User: What surface does this nanobody cover on its target, a Streptomyces core-binding (CB) domain-containing protein?

Target: MIADPHRPLPDDAYASAPTICQELCLIAEATDSRPSDVSKDREFRLRKAALLDRVALRELAHGDARAAADADEAATVAAEWLIEYDIRHRGLSRKGQDLVLSEDYRNYVRTEYLAWIRSQAA

Starting nanobody: QVQLQESGGGLVEAGGSLRLSCLGSGLPVSRYNMGWFRQAPGKEREFVASIGLSGGITNYADSVKGRFTISRDNAKNTVYLQMSSLKPEDTAVYYCAGSRTSTAMVWGQGTQVTVSS

Co-folded model of the target and the binder:
């Protein structure tokens, strides 16, 4: 099936991502050393939202209902954090009415992450 | 499991106002992206409004922007839809819904809103 560009499959969006462990370490280190700077950094918000989305997908696959629910909440909050930033500072990459429910927020992160990875290659 | 129950529907004259409430039970609605949808007779269910977990993201269908306001009160486990400047075209059954990623949406039973001309 041809992927919807507004709904990329997680495996496709994250194909070039560092391992979850690598990203966890990098995000924790950045948060500890420069906490106010990272909150203003769009790239940091995007990477954290993508990381938490990947963790939530992994926890869902593991089948622990409580861990999956907690990871899902964290991923959704991080996605909202990125979207709020983009509303205030950049305009959204797509219309706001396409962001109806939490799955739409997670798809926004995947789309933005894939675009960001591609911009790094250029 | 979260169960959702709408209230506040009824008959109102055009130009009037109503406030719909959606009470959650079983799980806190604070963990859900919450929304309102409506279905008029013979039409497909359509999006009306949504509010994110943080409350900082709200979205509205173009047909209701400026007239409807979604809000949440997590302490009361309730989501609201304040409707004003109502039109006969707003006549529908209104459904509250909650979503979490990778799970089926939770739907309420619906409340009828009828706007008379």
């Amino acid at each position: 099936m041809i992927a919807d560009p507004h709904r990329p499959l997680p495996d496709d969006a994250y194909a070039s991502a560092p391992t979850i462990c690598q990203e966890l370490c990098l995000i924790a280190e950045a948060t500890d050393s420069r906490p106010s700077d990272v909150s203003k950094d769009r790239e940091f918000r995007l990477r954290k939202a993508a990381l938490l989305d990947r963790v939530a997908l992994r926890e869902l696959a593991h089948g622990d209902a409580r861990a999956a629910a907690d990871a899902d909440e964290a991923a959704t909050v991080a996605a909202e954090w990125l979207i709020e930033y983009d509303i205030r500072h950049r305009g959204l990459s797509r219309k706001g009415q396409d962001l109806v429910l939490s799955e739409d927020y997670r798809n926004y992160v995947r789309t933005e992450y894939l675009a960001w990875i591609r911009s790094q290659a250029a | 499991q979260v169960q959702l129950q709408e209230s506040g529907g009824g008959l109102v004259e055009a130009g009037g106002s109503l406030r719909l409430s959606c009470l959650g039970s079983g799980l806190p609605v604070s963990r859900y992206n919450m929304g309102w949808f409506r279905q008029a007779p013979g039409k497909e269910r359509e999006f009306v409004a949504s509010i994110g977990l943080s409350g900082g993201i709200t979205n509205y269908a173009d047909s209701v922007k400026g007239r409807f306001t979604i809000s949440r009160d997590n302490a009361k486990n309730t989501v609201y839809l304040q409707m004003s400047s109502l039109k006969p075209e707003d006549t529908a059954v209104y459904y509250c819904a909650g979503s979490r990623t990778s799970t089926a949406m939770v739907w309420g039973q619906g409340t009828q809103v009828t706007v008379s001309s």

Expert: It covers an acidic helical face, a hydrophobic loop and the start of the following helix. All structures and binding outcomes here are computed, not measured. With each chain numbered sequentially, binder Arg31 forms a salt bridge with target Glu73, CDR2 meets target Glu80, Glu84 and Val100, and CDR3 lies against target Leu101, Ser102 and Arg106.

User: What does p.Asn33Phe/p.Ser50Thr/p.Asn59Phe do to the nanobody?

Expert: The predicted effect is strongly negative, so the starting design remains the current lead. Binder Asn33 originally hydrogen-bonds to target Tyr105, and Ser50 and Asn59 to the target loop's backbone. The variant has no reliable placement; the phenylalanines may be too bulky, but no substitution is isolated.

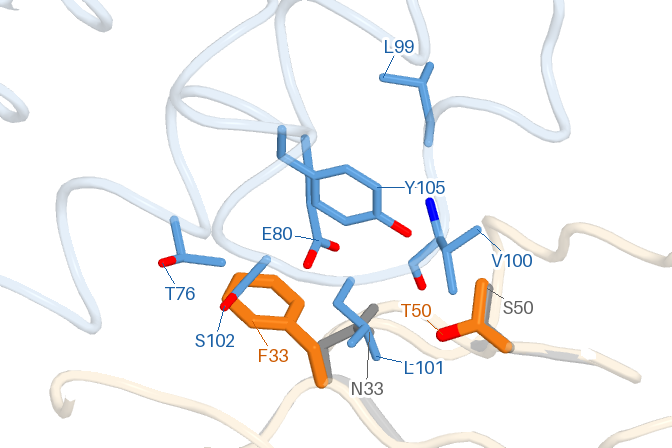
Substitutions p.Asn33Phe/p.Ser50Thr overlaid on the earlier pose near target Val100, Leu101 and Tyr105, with old side chains gray, new ones orange and target residues blue. Each close-up shows one of several predicted models, with close polar atoms joined by dashes; some don't hold up in repeat predictions, and the text doesn't count them.

User: And p.Asn33Val/p.Leu53Arg/p.Thr101Asn?

Expert: This is a much poorer predicted binder and is dropped. In the current lead, Leu53 rests on target Thr76, while Thr101 hydrogen-bonds to target Ser102 and Arg106. Arginine might suit that packing site badly despite the nearby acids, but the new contacts are too uncertain to tell.

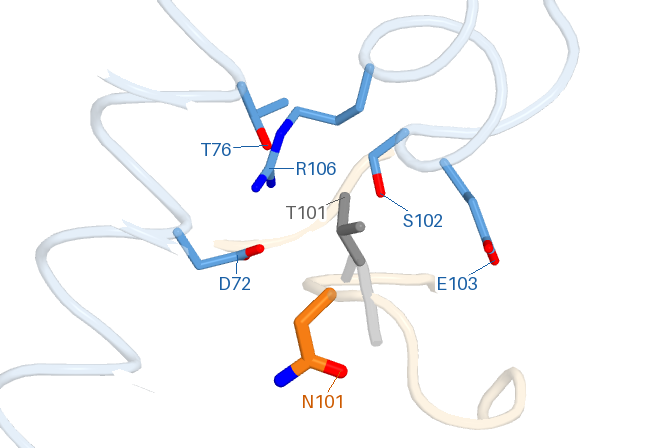
Substitution p.Thr101Asn overlaid on the earlier pose beside target Ser102, Glu103 and Arg106.

User: What about p.Asn33Val/p.Gly56Ile/p.Thr101Asn?

Expert: The modelled interaction gets much stronger, making this the current lead. Binder Val33 trades a hydrogen bond to target Tyr105 for nonpolar packing, Ile56 lies against target Glu84 where glycine only grazed it, and Asn101 hydrogen-bonds to target Ser102, Glu103 and Arg106. The previous variant shares Val33 and Asn101, so the gap between them points to keeping Leu53, adding Ile56, or both.

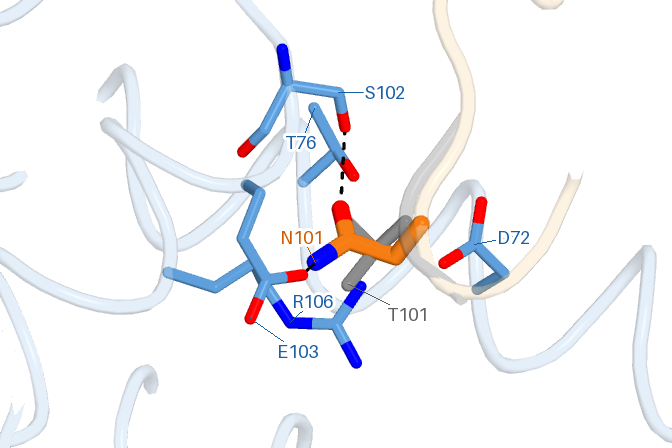
Substitution p.Thr101Asn with target Ser102, Glu103 and Arg106.

User: How does p.Ser50Thr/p.Ser54Thr/p.Arg100Asn fare?

Expert: It is favored by the calculation and becomes the current lead. Both threonines keep the serines' hydrogen bonds, Thr50 to the backbone of target Val100 and Thr54 to target Glu80. Thr54 adds packing there, plausibly through its methyl group, while binder position 100 stays peripheral. Binder Ile57 loses contact with target Glu84, and Asn59 with target Gly96. No single substitution can take the credit.

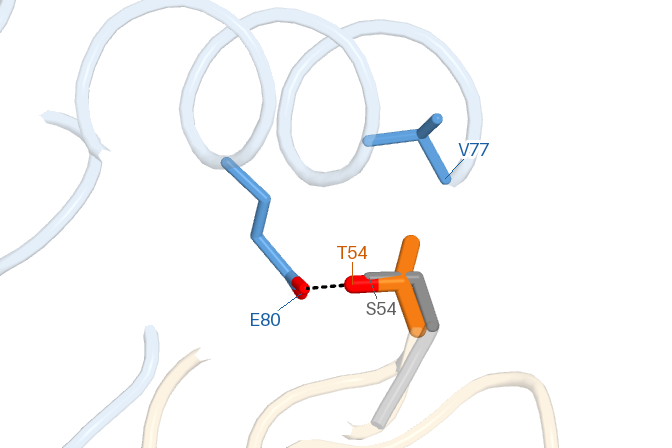
Substitution p.Ser54Thr beside target Val77 and Glu80.

User: What happens with p.Gly52Leu alone?

Expert: Predicted binding gets far weaker, and glycine stays. Binder Gly52 hydrogen-bonds through its backbone to target Tyr105, whereas the leucine variant finds no dependable pose. Such a close approach probably leaves little room for a side chain.

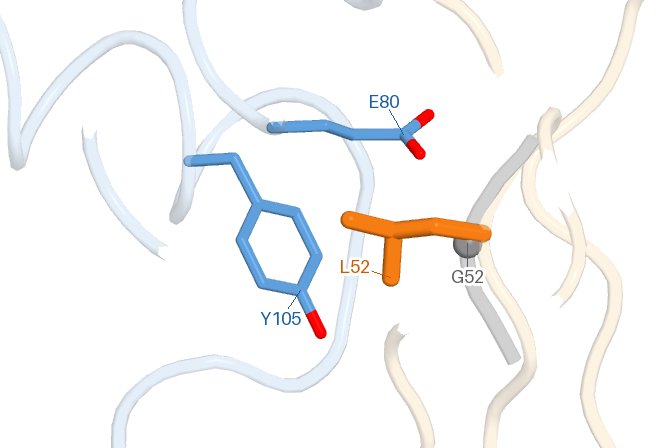
Substitution p.Gly52Leu near target Glu80 and Tyr105.

User: And p.Gly52Arg/p.Ile57Leu/p.Asn101Asp?

Expert: The calculation strongly disfavors it, leaving the current lead unchanged. The new contacts are unresolved, but arginine may crowd the glycine site, and leucine reshapes a side chain packed against target Ile83 and Tyr105. Aspartate also brings negative charge near target Asp72.

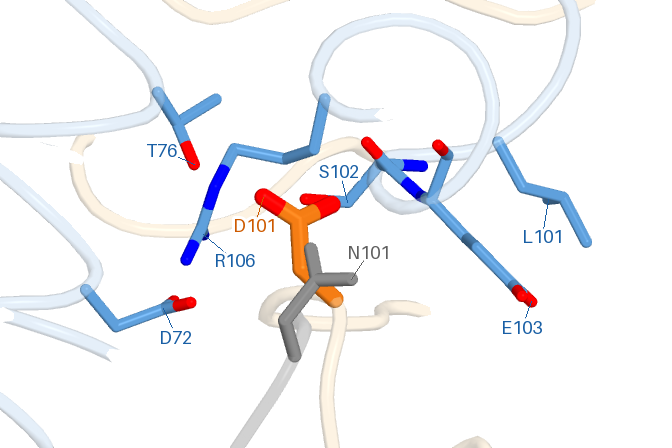
Substitution p.Asn101Asp superimposed on the earlier pose near target Asp72, Ser102 and Arg106.

User: What does p.Thr50Ile/p.Thr54Ser/p.Asn101Gln give?

Expert: It gives a much poorer predicted binder, which is set aside. Isoleucine lacks the hydroxyl that binder Thr50 offers target Val100, serine removes a methyl beside target Glu80, and glutamine lengthens the side chain meeting target Ser102. Without a trustworthy pose, any of these could be responsible.

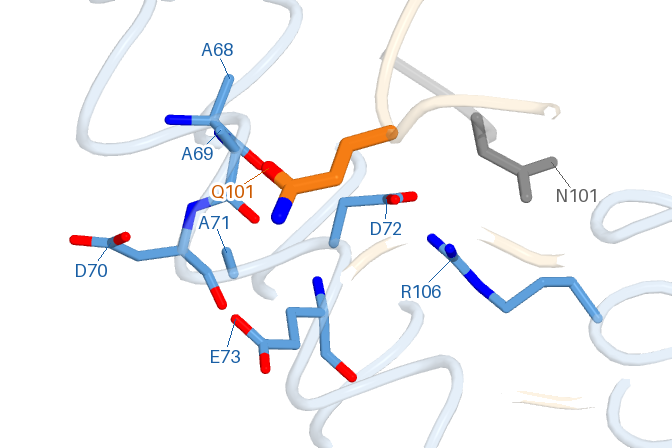
Substitution p.Asn101Gln overlaid on the earlier pose near target Asp72, Glu73 and Arg106.

User: What about p.Ser102Ile, in the binder's CDR3?

Expert: The predicted effect is positive, and this becomes the current lead. Serine touches target Ala68 and Asp72; isoleucine keeps those contacts and extends to target Leu60 and Ala69. Covering this largely nonpolar patch probably explains the gain. Binder Arg31 also picks up a hydrogen bond to the backbone of target Ala69.

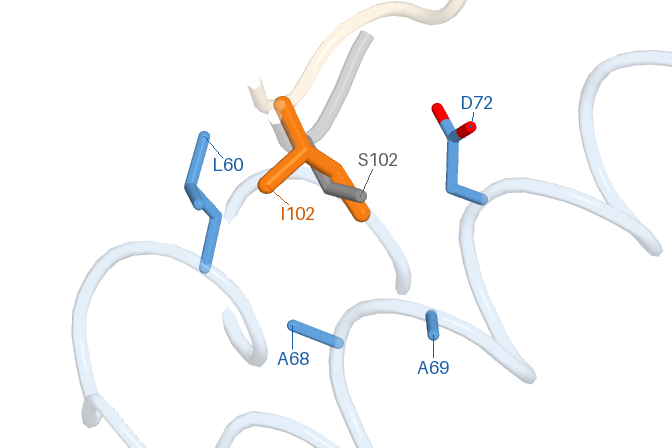
Substitution p.Ser102Ile with target Leu60, Ala68, Ala69 and Asp72.

User: How does p.Leu53Ile/p.Asn100Ser/p.Ile102Val compare?

Expert: The modelled interaction is about the same, so the current lead stays. Like leucine, binder Ile53 sits against target Glu73, Thr76 and Val77, and Ser100 remains marginal. Val102 loses target Ala69 but keeps the rest of the patch. New contacts from binder Arg31 to target Glu73 and binder Asn101 to target Asp72 may compensate.

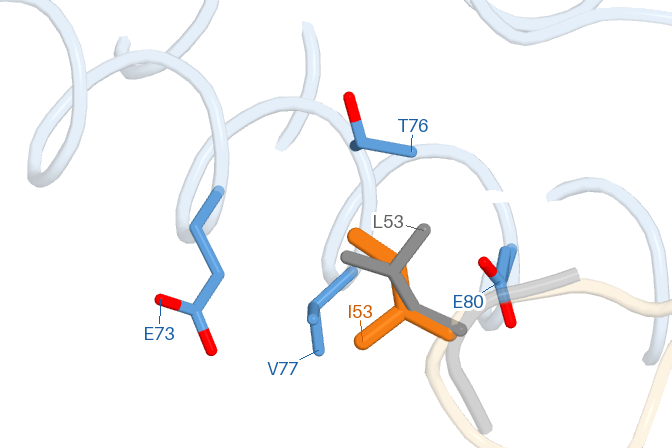
Substitution p.Leu53Ile beside target Glu73, Thr76 and Val77.

User: And p.Asn59Asp/p.Ser99Asn/p.Ile102Val?

Expert: The predicted effect is sharply negative, and the variant is discarded. Binder Asn59 hydrogen-bonds to the backbone of target Gln97 and Leu99, while binder Ser99 nestles against target Leu101. No credible pose emerges. Since Val102 is tolerated in the previous variant, suspicion falls on losing the amide donor at 59 or enlarging Ser99.

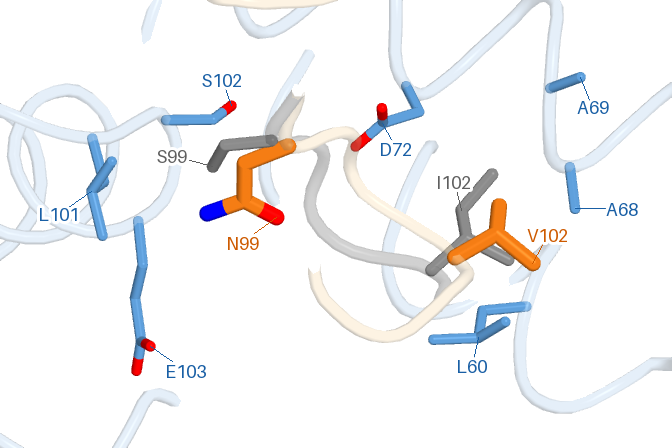
Substitutions p.Ser99Asn/p.Ile102Val superimposed on the earlier pose near target Leu60, Ala68 and Leu101.

User: What does p.Ile102Leu do by itself?

Expert: Its predicted effect is neutral, and isoleucine is retained. Leucine still covers target Ala68, Ala69 and Asp72 but misses Leu60, while binder Ile56 gains contact with target Trp81. The patch seems to accept different aliphatic shapes.

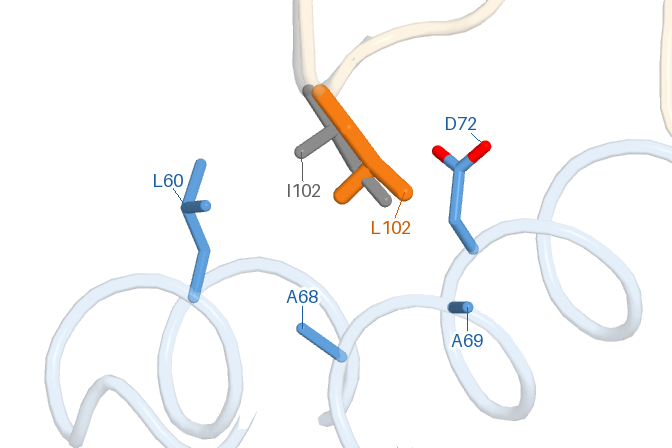
Substitution p.Ile102Leu with target Leu60, Ala68, Ala69 and Asp72.

User: How about p.Ile57Leu/p.Ser99Glu/p.Asn101Asp?

Expert: The modelled interaction gets much weaker, so nothing carries forward. Binder Ile57 normally packs against the acidic helix, and Ser99 and Asn101 hydrogen-bond to target Ser102. Added carboxylates may be repelled by target Asp72 and Glu103, although the variant's placement is too doubtful to confirm this.

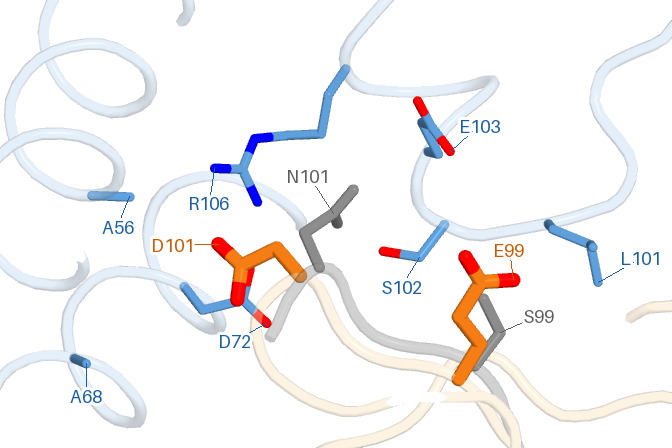
Substitutions p.Ser99Glu/p.Asn101Asp overlaid on the earlier pose near target Asp72, Ser102 and Glu103.

User: And p.Ile51His/p.Ser99Leu/p.Ile102Met?

Expert: It is heavily disfavored by the calculation, and the current lead stands. Binder Ile51 only brushes target Tyr105, Ile102 covers the nonpolar patch, and Ser99 bonds to the backbone of target Ser102. Leucine at 99 adds bulk and removes a hydroxyl, but with no reliable complex the cause stays open.

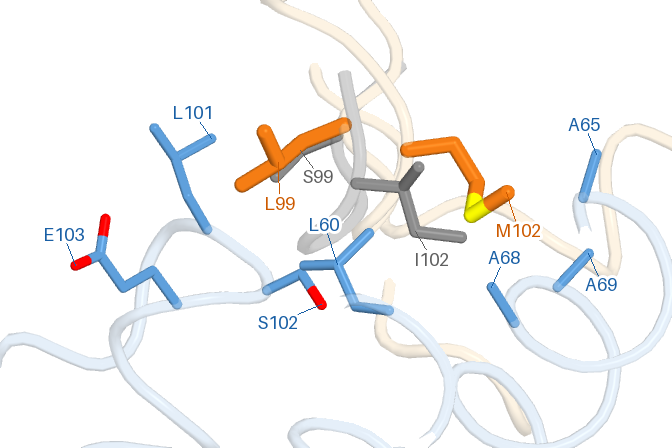
Substitutions p.Ser99Leu/p.Ile102Met superimposed on the earlier pose near target Leu60, Leu101 and Ser102.

User: What comes of p.Leu53Phe/p.Ser99Ile/p.Asn101Gln?

Expert: This is a far poorer predicted binder and is not kept. Each side chain grows at an existing contact: binder position 53 against target Thr76, 99 against target Leu101, and 101 against target Arg106. Crowding is plausible, though the new contacts cannot be assigned.

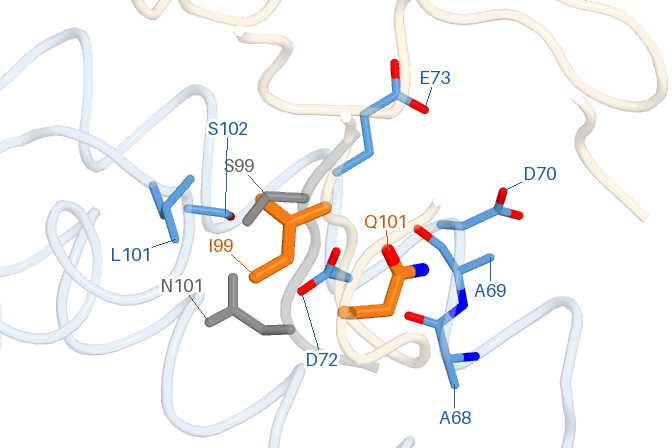
Substitutions p.Ser99Ile/p.Asn101Gln overlaid on the earlier pose near target Asp72, Leu101 and Ser102.

User: What about p.Ser30Ile/p.Gly52Arg/p.Ile102Thr?

Expert: A large negative effect is predicted, and the current lead holds. Binder Ser30 has no consistent target contact. The variant lacks a convincing pose, but likelier causes are arginine crowding target Glu80 and Tyr105, or threonine bringing polarity to the patch around target Leu60.

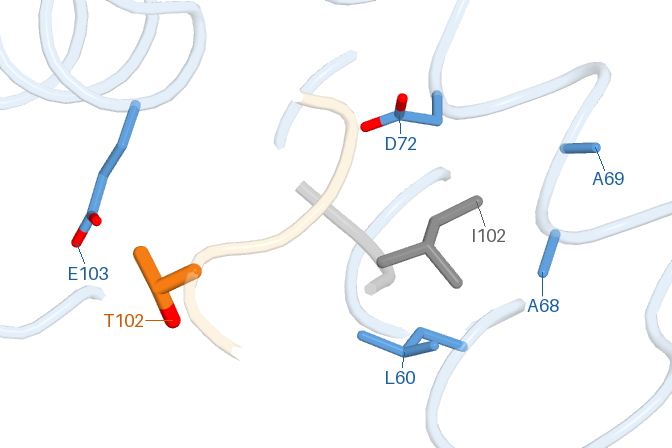
Substitution p.Ile102Thr superimposed on the earlier pose near target Leu60, Ala68 and Ala69.

User: And p.Gly52Phe alone?

Expert: The modelled interaction becomes far weaker, so glycine is kept. Phenylalanine packs against target Glu80 and Tyr105, which glycine only skims, but the nanobody shifts. Binder Val33 loses target Leu101, Thr50 its hydrogen bond to target Val100, and Leu53 its contact with target Glu73. Making room for the ring apparently costs more than its packing returns.

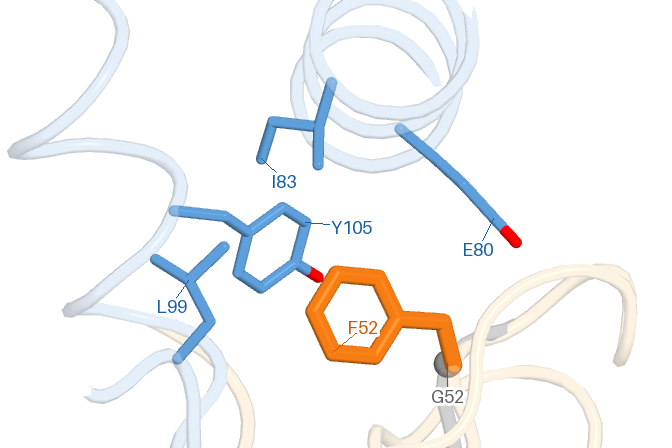
Substitution p.Gly52Phe with target Glu80, Ile83 and Tyr105.

User: Which design is best overall, and what does this target want?

Expert: The best carries p.Asn33Val/p.Ser50Thr/p.Ser54Thr/p.Gly56Ile/p.Arg100Asn/p.Thr101Asn/p.Ser102Ile. It is a far better predicted binder than the start, with a confidently modelled interface.

Final nanobody: QVQLQESGGGLVEAGGSLRLSCLGSGLPVSRYVMGWFRQAPGKEREFVATIGLTGIITNYADSVKGRFTISRDNAKNTVYLQMSSLKPEDTAVYYCAGSNNITAMVWGQGTQVTVSS

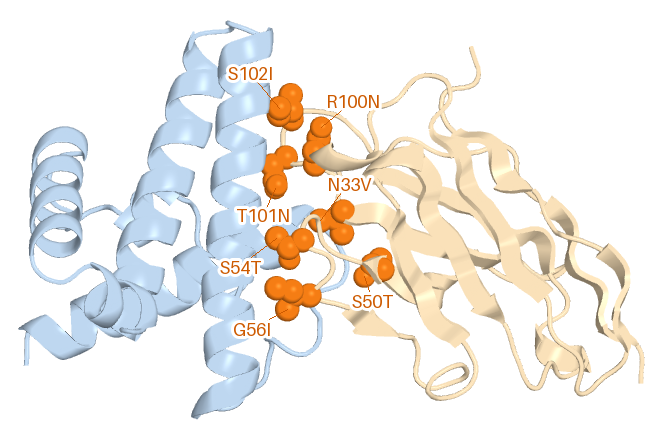
The final complex, with the target pale blue, the binder pale orange and side chains that differ from the start as orange spheres.

The predictions favor aliphatic packing interspersed with neutral hydrogen-bonding groups. Along the target's acidic helix, that means binder Leu53, Ile56 and Ile57 for packing, Thr54 bonding to target Glu80, and Arg31 pairing with target Asp70 and Glu73. Around the target loop and following helix, binder Val33, Phe47 and Met105 supply nonpolar contact, while Thr50, Asn59, Ser99 and Asn101 supply hydrogen bonds. Binder position 102 suits isoleucine or leucine against the patch around target Ala68; isoleucine there is the only gain traced to a single substitution.

Above all, the predictions disfavor bulk at binder Gly52. Variants that enlarge binder Ser99, replace Asn59, or put aspartate or glutamine at 101 also fare badly, though always alongside other substitutions, so those cautions are less certain.